The target is the flagellar protein FliT from Halomonadaceae.

Target sequence: MTEPRFEQGKGTNEDIISGYEALLERSTRMLAFACEEDWSRLLEEEAEYVIDVERLSRIEAEHTLDASFAQRKALLLERILEGDLEIRRRLSKRRDELGELLHASQRKRSVDSAYRGAAGPQVLGGPGRFKKGDA

Starting minibinder sequence: NKDSKEIRKLLVMTLVKDILLFFIQYGSPEDVEEFIEAGVFGEGEEDEEDLDEFIKKLEKQLEELKENKNDPEKLREILKKIKEILKEQAKKQ

Modelled complex:
Amino acid sequence: MTEPRFEQGKGTNEDIISGYEALLERSTRMLAFACEEDWSRLLEEEAEYVIDVERLSRIEAEHTLDASFAQRKALLLERILEGDLEIRRRLSKRRDELGELLHASQRKRSVDSAYRGAAGPQVLGGPGRFKKGDA
Amino acid sequence: NKDSKEIRKLLVMTLVKDILLFFIQYGSPEDVEEFIEAGVFGEGEEDEEDLDEFIKKLEKQLEELKENKNDPEKLREILKKIKEILKEQAKKQ
């Protein structure tokens, strides 16, 4: 007999909610890693997170949560999604920062190597990469 | 640049996860299963411009999902668009 708790009705509701609570704990760590710019650890957590979400989804395909438990799930998911929005904002900011630094460096090097001081006027008004990152 | 590509991969993973969580919360069980079967992460062969475009497309669809969370027919339409986006990205591999 493998994991009989899923066969006991009310225990299954509690197991599903405990799963979402564990996801919130992981999401909290992931946000902390994003704040610390520890992208390697964030990447490790993302891979495990998706596996856990898929596992929970399969359990829920076989079991409908009672109304009170469904409300608890909704609150947990809202907190998780809110944290993920902040993680994405930080990632987008970092992407734009890296892109702007690379474009500025490449533009300066290209102008310098082609002509010392002989520039096409088009190098004025740099592209502003971070303005495009969220469109 | 390796760091720039890693950040883009993280954005893709987070967006895909958020879309999945959205369908878990507001979609049907069928929507969730359809997304899981279609959702395959890109394997990092794309250049940064292709990833940026992919990210923008996913971000747009996530915003449309949020605007239509109480409209099941619209969520299914958006899911179809997401599946097309994922399929097109897979062809670039």
């Amino acid at each position: 007999m493998t994991e009989p708790r899923f066969e006991q009705g009310k225990g299954t509701n509690e197991d599903i909610i405990s799963g979402y609570e564990a996801l919130l704990e992981r999401s909290t760590r992931m946000l902390a890693f994003a704040c610390e710019e520890d992208w390697s650890r964030l990447l490790e957590e993302e891979a495990e997170y998706v596996i856990d979400v898929e596992r929970l989804s399969r359990i829920e395909a076989e079991h409908t949560l009672d109304a009170s438990f469904a409300q608890r799930k909704a609150l947990l998911l809202e907190r998780i999604l809110e944290g993920d929005l902040e993680i994405r904002r930080r990632l987008s900011k970092r992407r734009d920062e890296l892109g702007e630094l690379l474009h500025a460096s490449q533009r300066k090097r290209s102008v310098d190597s082609a002509y010392r001081g002989a520039a096409g006027p088009q190098v004025l008004g740099g592209p502003g990469r971070f303005k495009k990152g969220d469109a | 640049n390796k760091d720039s590509k890693e950040i883009r991969k993280l954005l893709v993973m987070t967006l895909v996860k958020d879309i999945l969580l959205f369908f878990i919360q507001y979609g049907s069980p069928e929507d969730v299963e359809e997304f899981i079967e279609a959702g395959v992460f890109g394997e990092g062969e794309e250049d940064e411009e292709d990833l940026d475009e992919f990210i923008k497309k996913l971000e747009k669809q996530l915003e449309e999902l949020k605007e239509n969370k109480n409209d099941p027919e619209k969520l299914r339409e958006i899911l179809k668009k997401i599946k097309e986006i994922l399929k097109e990205q897979a062809k670039k591999q």

All structures and outcomes here are computed predictions, not laboratory measurements.

## Round 1: E59R

Q: If E59R were made in the binder, would predicted binding to FliT suffer?

A: Yes, it is predicted to suffer badly. Glu59, on the binder's third helix, only grazes the target's Ser92, yet with arginine there the binder has no reliable placement. Reversing the charge may be unwelcome near the target's Arg88. The starting design remains the parent sequence, the best so far, on which the next replacement is made.

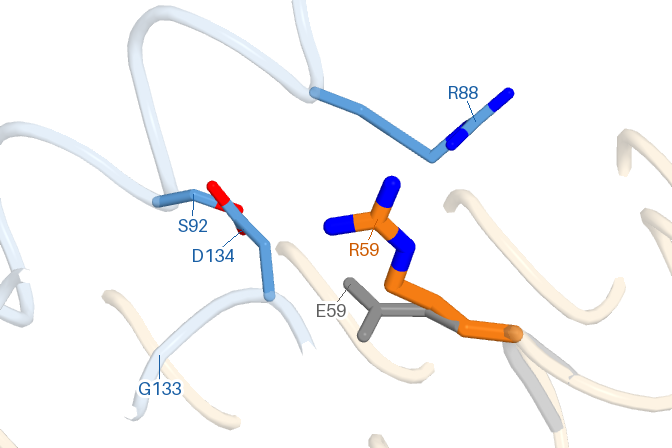
E59R overlaid on the earlier pose, with the old side chain gray, the new one orange and target residues, including Arg88 and Ser92, blue. The close-ups each come from a single predicted structure, whose polar contacts are dashed; the text counts only contacts that most of the models share.

## Round 2: Q25M

Q: Could Q25M weaken the modelled interaction with the target?

A: Unlikely; it is expected to stay similar. Gln25, on the binder's first helix, rests against the target's Ala74 and Leu77. Methionine keeps the Leu77 contact and exchanges Ala74 for Glu78, apparently an even trade. The parent sequence keeps its glutamine.

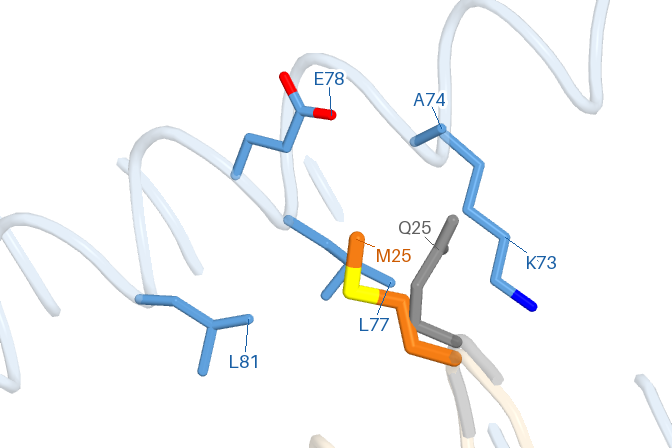
Q25M beside the target's Ala74, Leu77 and Glu78.

## Round 3: V32M

Q: True or false: the V32M variant would outperform the parent sequence in predicted binding.

A: False, it is predicted to fall far short, and it is dropped. Val32, on the binder's second helix, brushes the target's Ser57. In the variant the binder shifts, and Met32 lies against the target's Arg95 and Leu98 instead. Binder residues Met13, Asp18 and Leu21 lose their packing with the target's Leu43, Asp84 and Leu81, respectively. The longer side chain seems to gain its contacts at the first helix's expense.

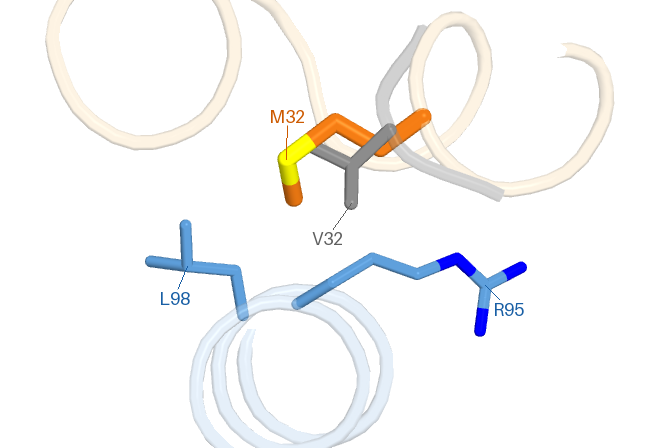
V32M with the target's Arg95 and Leu98, the old binder overlaid on the new pose.

## Round 4: L15F

Q: Does the L15F variant show enhanced predicted affinity over the parent sequence?

A: Yes, computed affinity is enhanced. Leu15, on the binder's first helix, leans on the target's Arg88, and phenylalanine does the same, while the neighboring binder Thr14 gains packing against the target's Asp84. An aromatic ring offers a broad face to arginine's flat, charged end, which may explain the benefit. L15F joins the parent sequence.

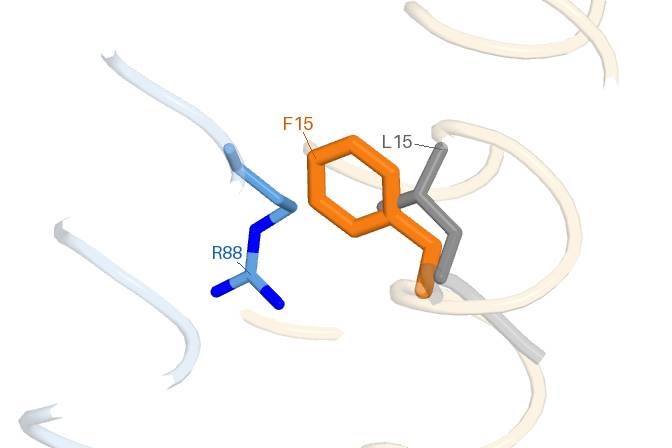
L15F next to the target's Arg88.

## Round 5: L20V

Q: True or false: L20V would boost the binder's predicted affinity.

A: False; predicted affinity goes down. Leu20, on the binder's first helix, sits against the target's Val53, which the shorter valine hardly reaches. The binder's Glu37 also ends up near the target's Glu54, bringing negative charges together. Either change could contribute, and Leu20 stays.

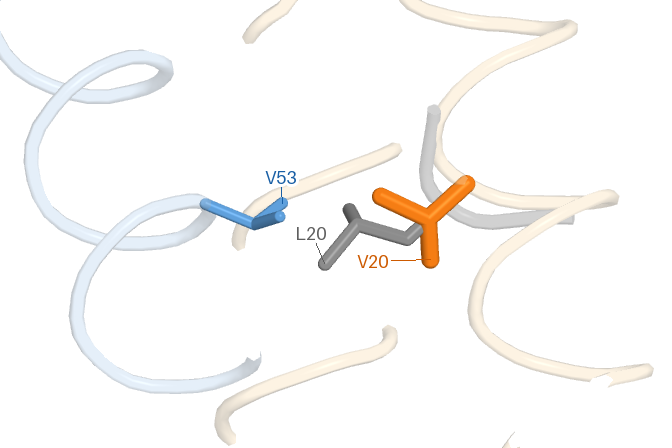
L20V opposite the target's Val53.

## Round 6: L10F

Q: If L10F were made, would modelled binding suffer?

A: Yes, the predicted loss is large. Leu10, on the binder's first helix, nestles among the target's Trp39, Leu42, Leu43 and Leu91. Phenylalanine keeps the leucines but trades Trp39 for Glu46. Nearby, binder Met13 loses the target's Leu43, and binder Thr14 loses both its hydrogen bond to Glu46 and its packing on Asp84. The ring is probably too bulky to enter this hydrophobic patch without disturbing its neighbors. Leu10 is retained.

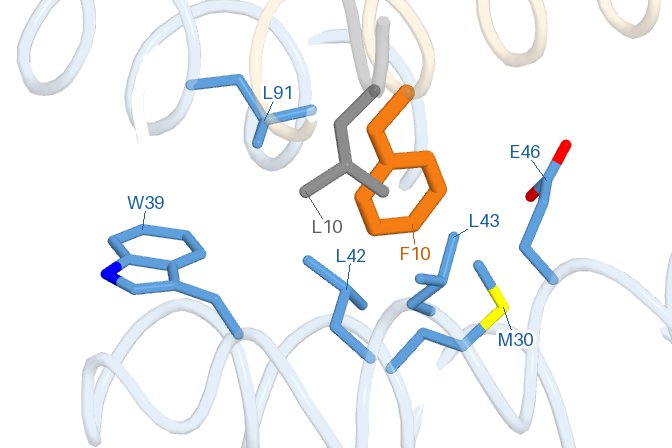
L10F among the target's Trp39, Leu42, Leu43, Glu46 and Leu91.

## Round 7: L11G

Q: Could L11G weaken the predicted interaction?

A: Yes, it is expected to weaken it severely. Leu11, on the binder's first helix, lies against the target's Arg88, Leu91 and Arg95. With glycine, no dependable bound arrangement emerges. Glycine removes the side chain and tends to loosen helices, so both packing and backbone shape may suffer. The parent sequence is unchanged.

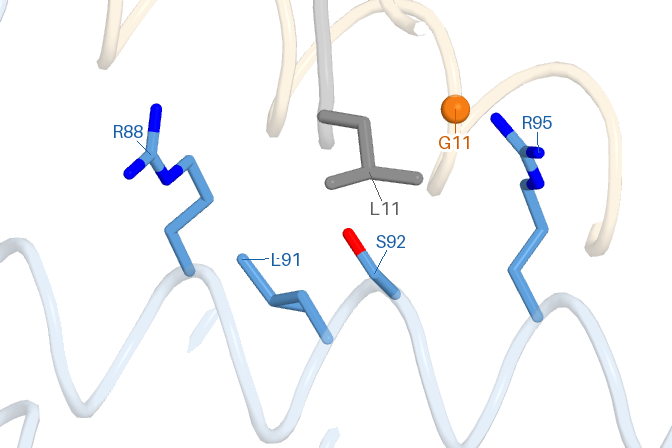
L11G with the target's Arg88, Leu91, Ser92 and Arg95.

## Round 8: D52S

Q: True or false: the D52S variant would be expected to bind better than the parent sequence.

A: False, it is predicted to do far worse. Asp52, on the binder's third helix, forms a salt bridge with the target's Arg95, whereas neutral serine finds no lasting contact. Binder residues Leu11 and Met13 also lose packing with the target's Arg88 and Leu43, respectively. The binder's Arg8 no longer crowds the like-charged Arg95, but that relief is evidently too little. The salt bridge may help seat the whole binder, and Asp52 is kept.

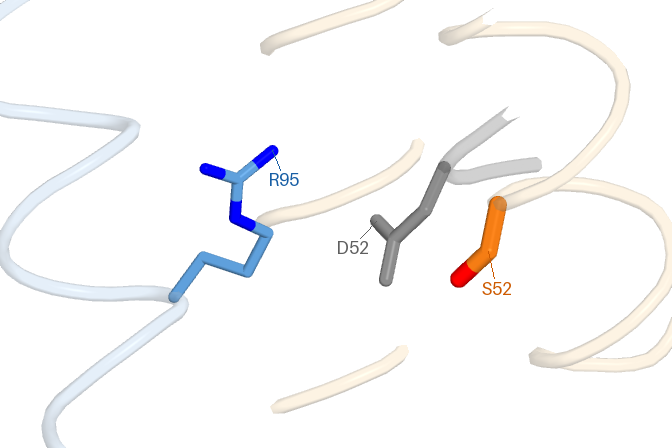
D52S beside the target's Arg95.

## Round 9: E6P

Q: Does the E6P variant show higher computed affinity than the parent sequence?

A: No, predicted affinity is greatly diminished. Glu6, early in the binder's first helix, only skims the target's Trp39, Ser40 and Leu43, but with proline the binder's position becomes uncertain. Proline lacks the backbone hydrogen that helical hydrogen bonding needs, so a distorted helix is a plausible cause. The replacement is discarded.

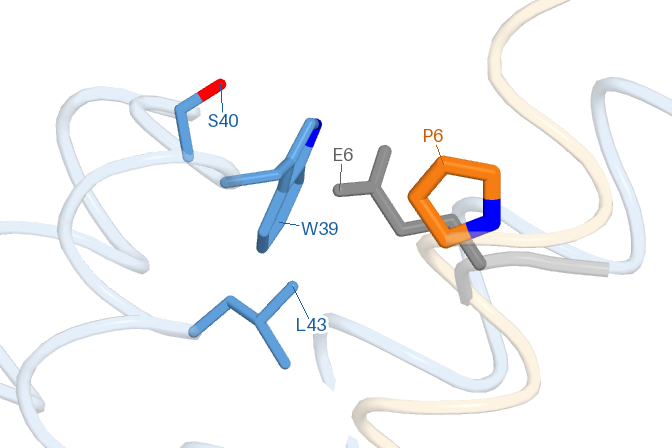
E6P near the target's Trp39, Ser40 and Leu43.

## Round 10: E6K

Q: True or false: E6K would raise the binder's modelled affinity.

A: False; modelled affinity drops. Where the binder's Glu6 makes only glancing contact, lysine packs against the target's Trp39 and hydrogen bonds to Ser40. These added contacts do not explain the decline, a reminder that more contact need not mean a better design. Glu6 stays.

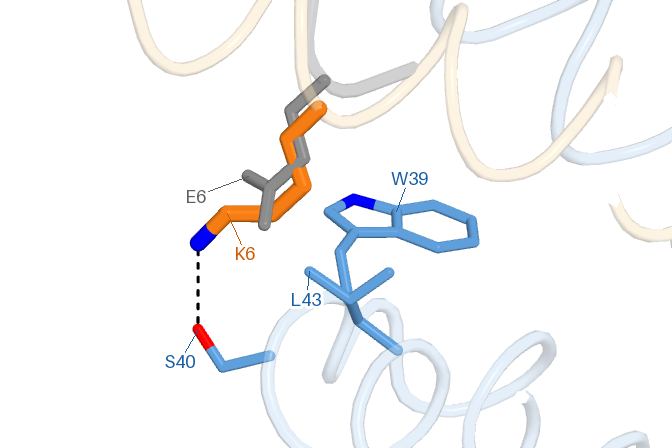
E6K alongside the target's Trp39, Ser40 and Leu43.

## Round 11: T14K

Q: If T14K were made, would predicted binding suffer?

A: Yes, binding is predicted to suffer. Thr14, midway along the binder's first helix, hydrogen bonds to the target's Glu46 and touches Asp84 and Arg88. Lysine forms salt bridges with Glu46 and Asp84 and packs against Asp84, Ile87 and Arg88. That looks attractive, but the binder's Lys17 pairs with both acids from the start. Another positive charge, partly buried beside the target's Arg88, may cost more than it returns. T14K is not carried forward.

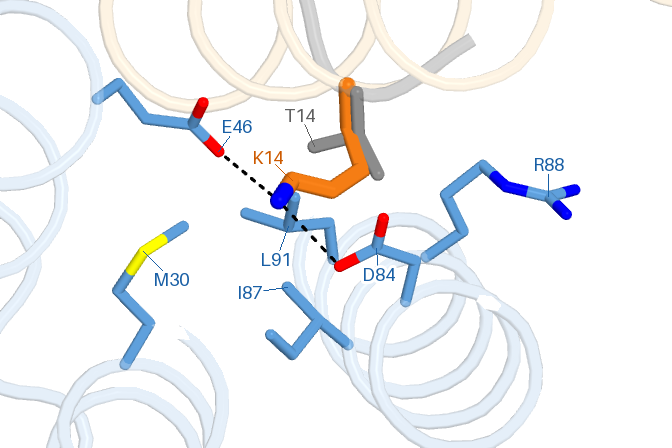
T14K among the target's Glu46, Asp84, Ile87 and Arg88.

## Round 12: N1L

Q: Could N1L weaken the computed interaction?

A: Unlikely; the prediction is about the same. Asn1, in the loop at the binder's tip, has no stable partner on the target. Leucine reaches the target's Leu102, while binder Leu21 loses its contact with the target's Val53. The gain and loss may cancel, or a contact at a chain end may count for little. The parent sequence stands.

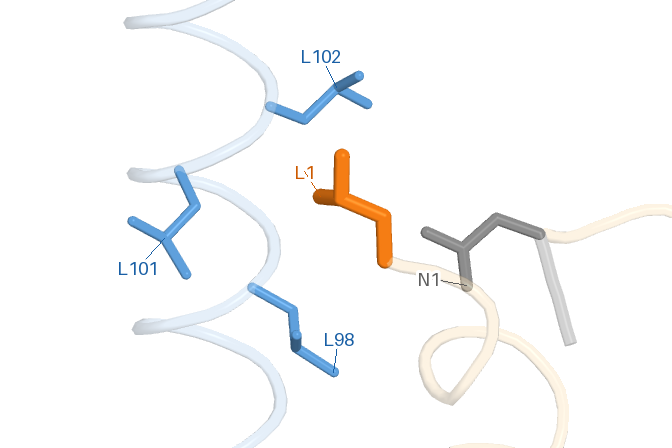
N1L with the target's Leu98, Leu101 and Leu102, the old binder overlaid on the new pose.

## Round 13: L11A

Q: True or false: the L11A variant would beat the parent sequence in predicted binding.

A: False, it is predicted to trail far behind. The binder's Leu11 spans the target's Arg88, Leu91 and Arg95, while alanine just grazes Leu91. Binder residues Thr14 and Leu21 lose packing with the target's Asp84 and Val53, and binder Asp52 loses its salt bridge to Arg95. Alanine suits helices well, so its failure alongside glycine suggests that leucine's hydrophobic bulk is what matters. Leu11 remains.

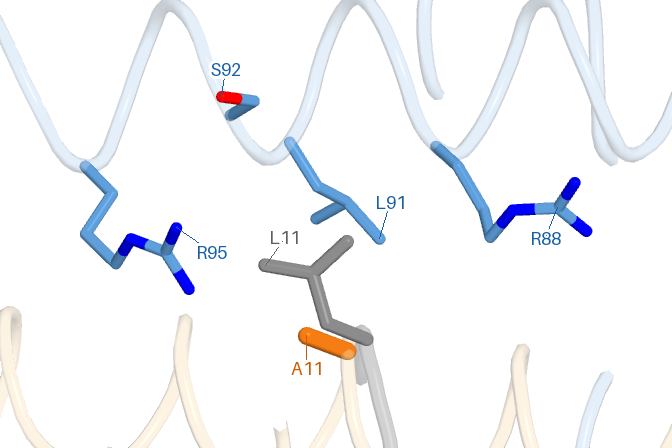
L11A facing the target's Arg88, Leu91, Ser92 and Arg95.

## Round 14: L62Q

Q: Does the L62Q variant show enhanced modelled affinity over the parent sequence?

A: No, modelled affinity is sharply diminished. Leu62, on the binder's third helix, lightly touches the target's Arg88. Glutamine hydrogen bonds to that arginine, but the binder shifts: its Thr14 and Gln25 lose packing with the target's Asp84 and Ala74, and its Asp52 no longer bridges to Arg95. Leucine may support the binder's own helix packing in a way that polar glutamine cannot. The replacement is dropped.

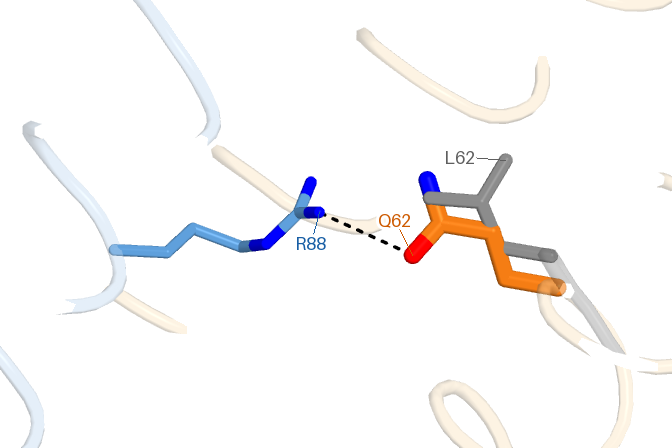
L62Q next to the target's Arg88.

## Round 15: T14I

Q: True or false: T14I would boost the binder's predicted affinity.

A: True, predicted affinity goes up. Isoleucine gives up the hydrogen bond from binder Thr14 to the target's Glu46 and instead packs against Glu46, as well as Asp84 and Arg88. The binder's Lys17 also gains packing on Glu46. Isoleucine is branched like threonine but larger and nonpolar. Given lysine's result, this site seems to reward a snug, uncharged side chain despite its charged surroundings. T14I joins L15F in the parent sequence.

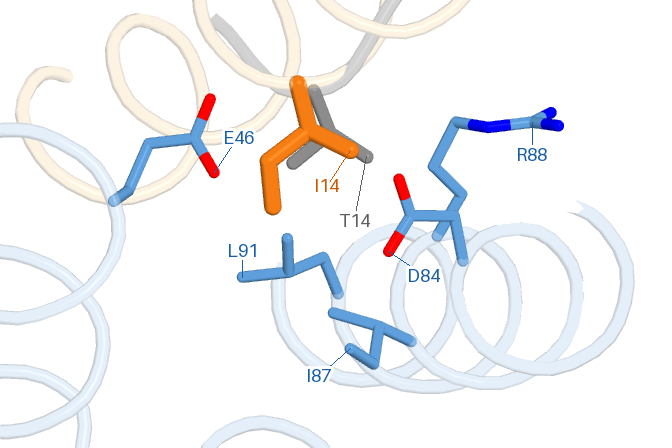
T14I among the target's Glu46, Asp84, Ile87 and Arg88.

## Round 16: Q25R

Q: If Q25R were made, would computed binding suffer?

A: No, binding is actually predicted to improve. Arginine preserves the contacts that binder Gln25 makes with the target's Ala74 and Leu77, and adds a salt bridge to Glu78. The gain comes even though binder residues Leu11, Ile14 and Leu21 lose packing with the target's Arg95, Asp84 and Leu77, respectively. Methionine also reaches Glu78 but brings no benefit, so the complementary charge is the likely reason. Q25R is kept.

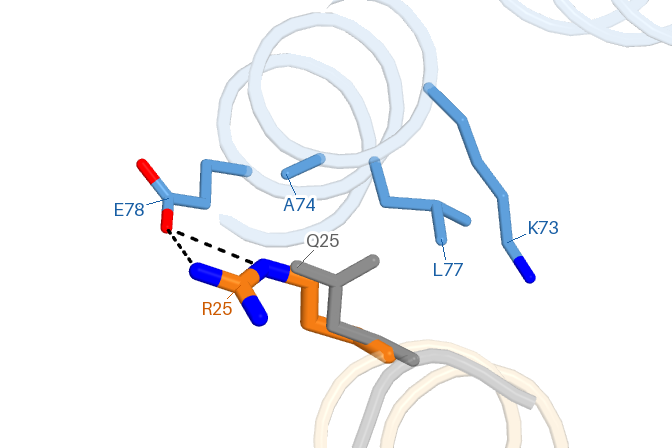
Q25R beside the target's Lys73, Ala74, Leu77 and Glu78.

## The resulting design

The best design overall carries T14I/L15F/Q25R. It is predicted to bind far better than the starting design, and its interface is modelled with confidence.

Final sequence: NKDSKEIRKLLVMIFVKDILLFFIRYGSPEDVEEFIEAGVFGEGEEDEEDLDEFIKKLEKQLEELKENKNDPEKLREILKKIKEILKEQAKKQ

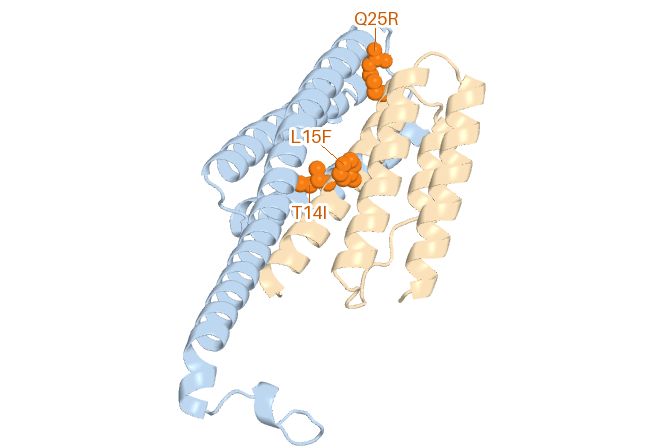
The whole final complex, with the target pale blue, the binder pale orange and the T14I/L15F/Q25R side chains as orange spheres.

## What FliT wants from a binder

The predictions favor an interface carried by the binder's first helix, with hydrophobic side chains of well-matched size. Leucine suits position 10 against the target's Leu42, Leu43 and Leu91, position 11 against Arg88 and Leu91, and position 20 against Val53. Around the target's Arg88, they favor branched, nonpolar isoleucine at 14 and aromatic phenylalanine at 15.

Charge is favored where it has a suitable partner: binder Arg25 with the target's Glu78, and binder Asp52 with the target's Arg95. The binder's Lys17 and Asp18 also form salt bridges, and its Ile7, Met13 and Leu21 add packing, though no round tests these positions.

The predictions argue against shrinking binder Leu11 or Leu20, enlarging Leu10 or Val32, neutralizing Asp52, making Leu62 polar, putting proline at 6, or placing positive charge at 6, 14 or 59. Be especially wary of a new contact that comes with a shift of the whole binder and loosens the first helix's packing against FliT.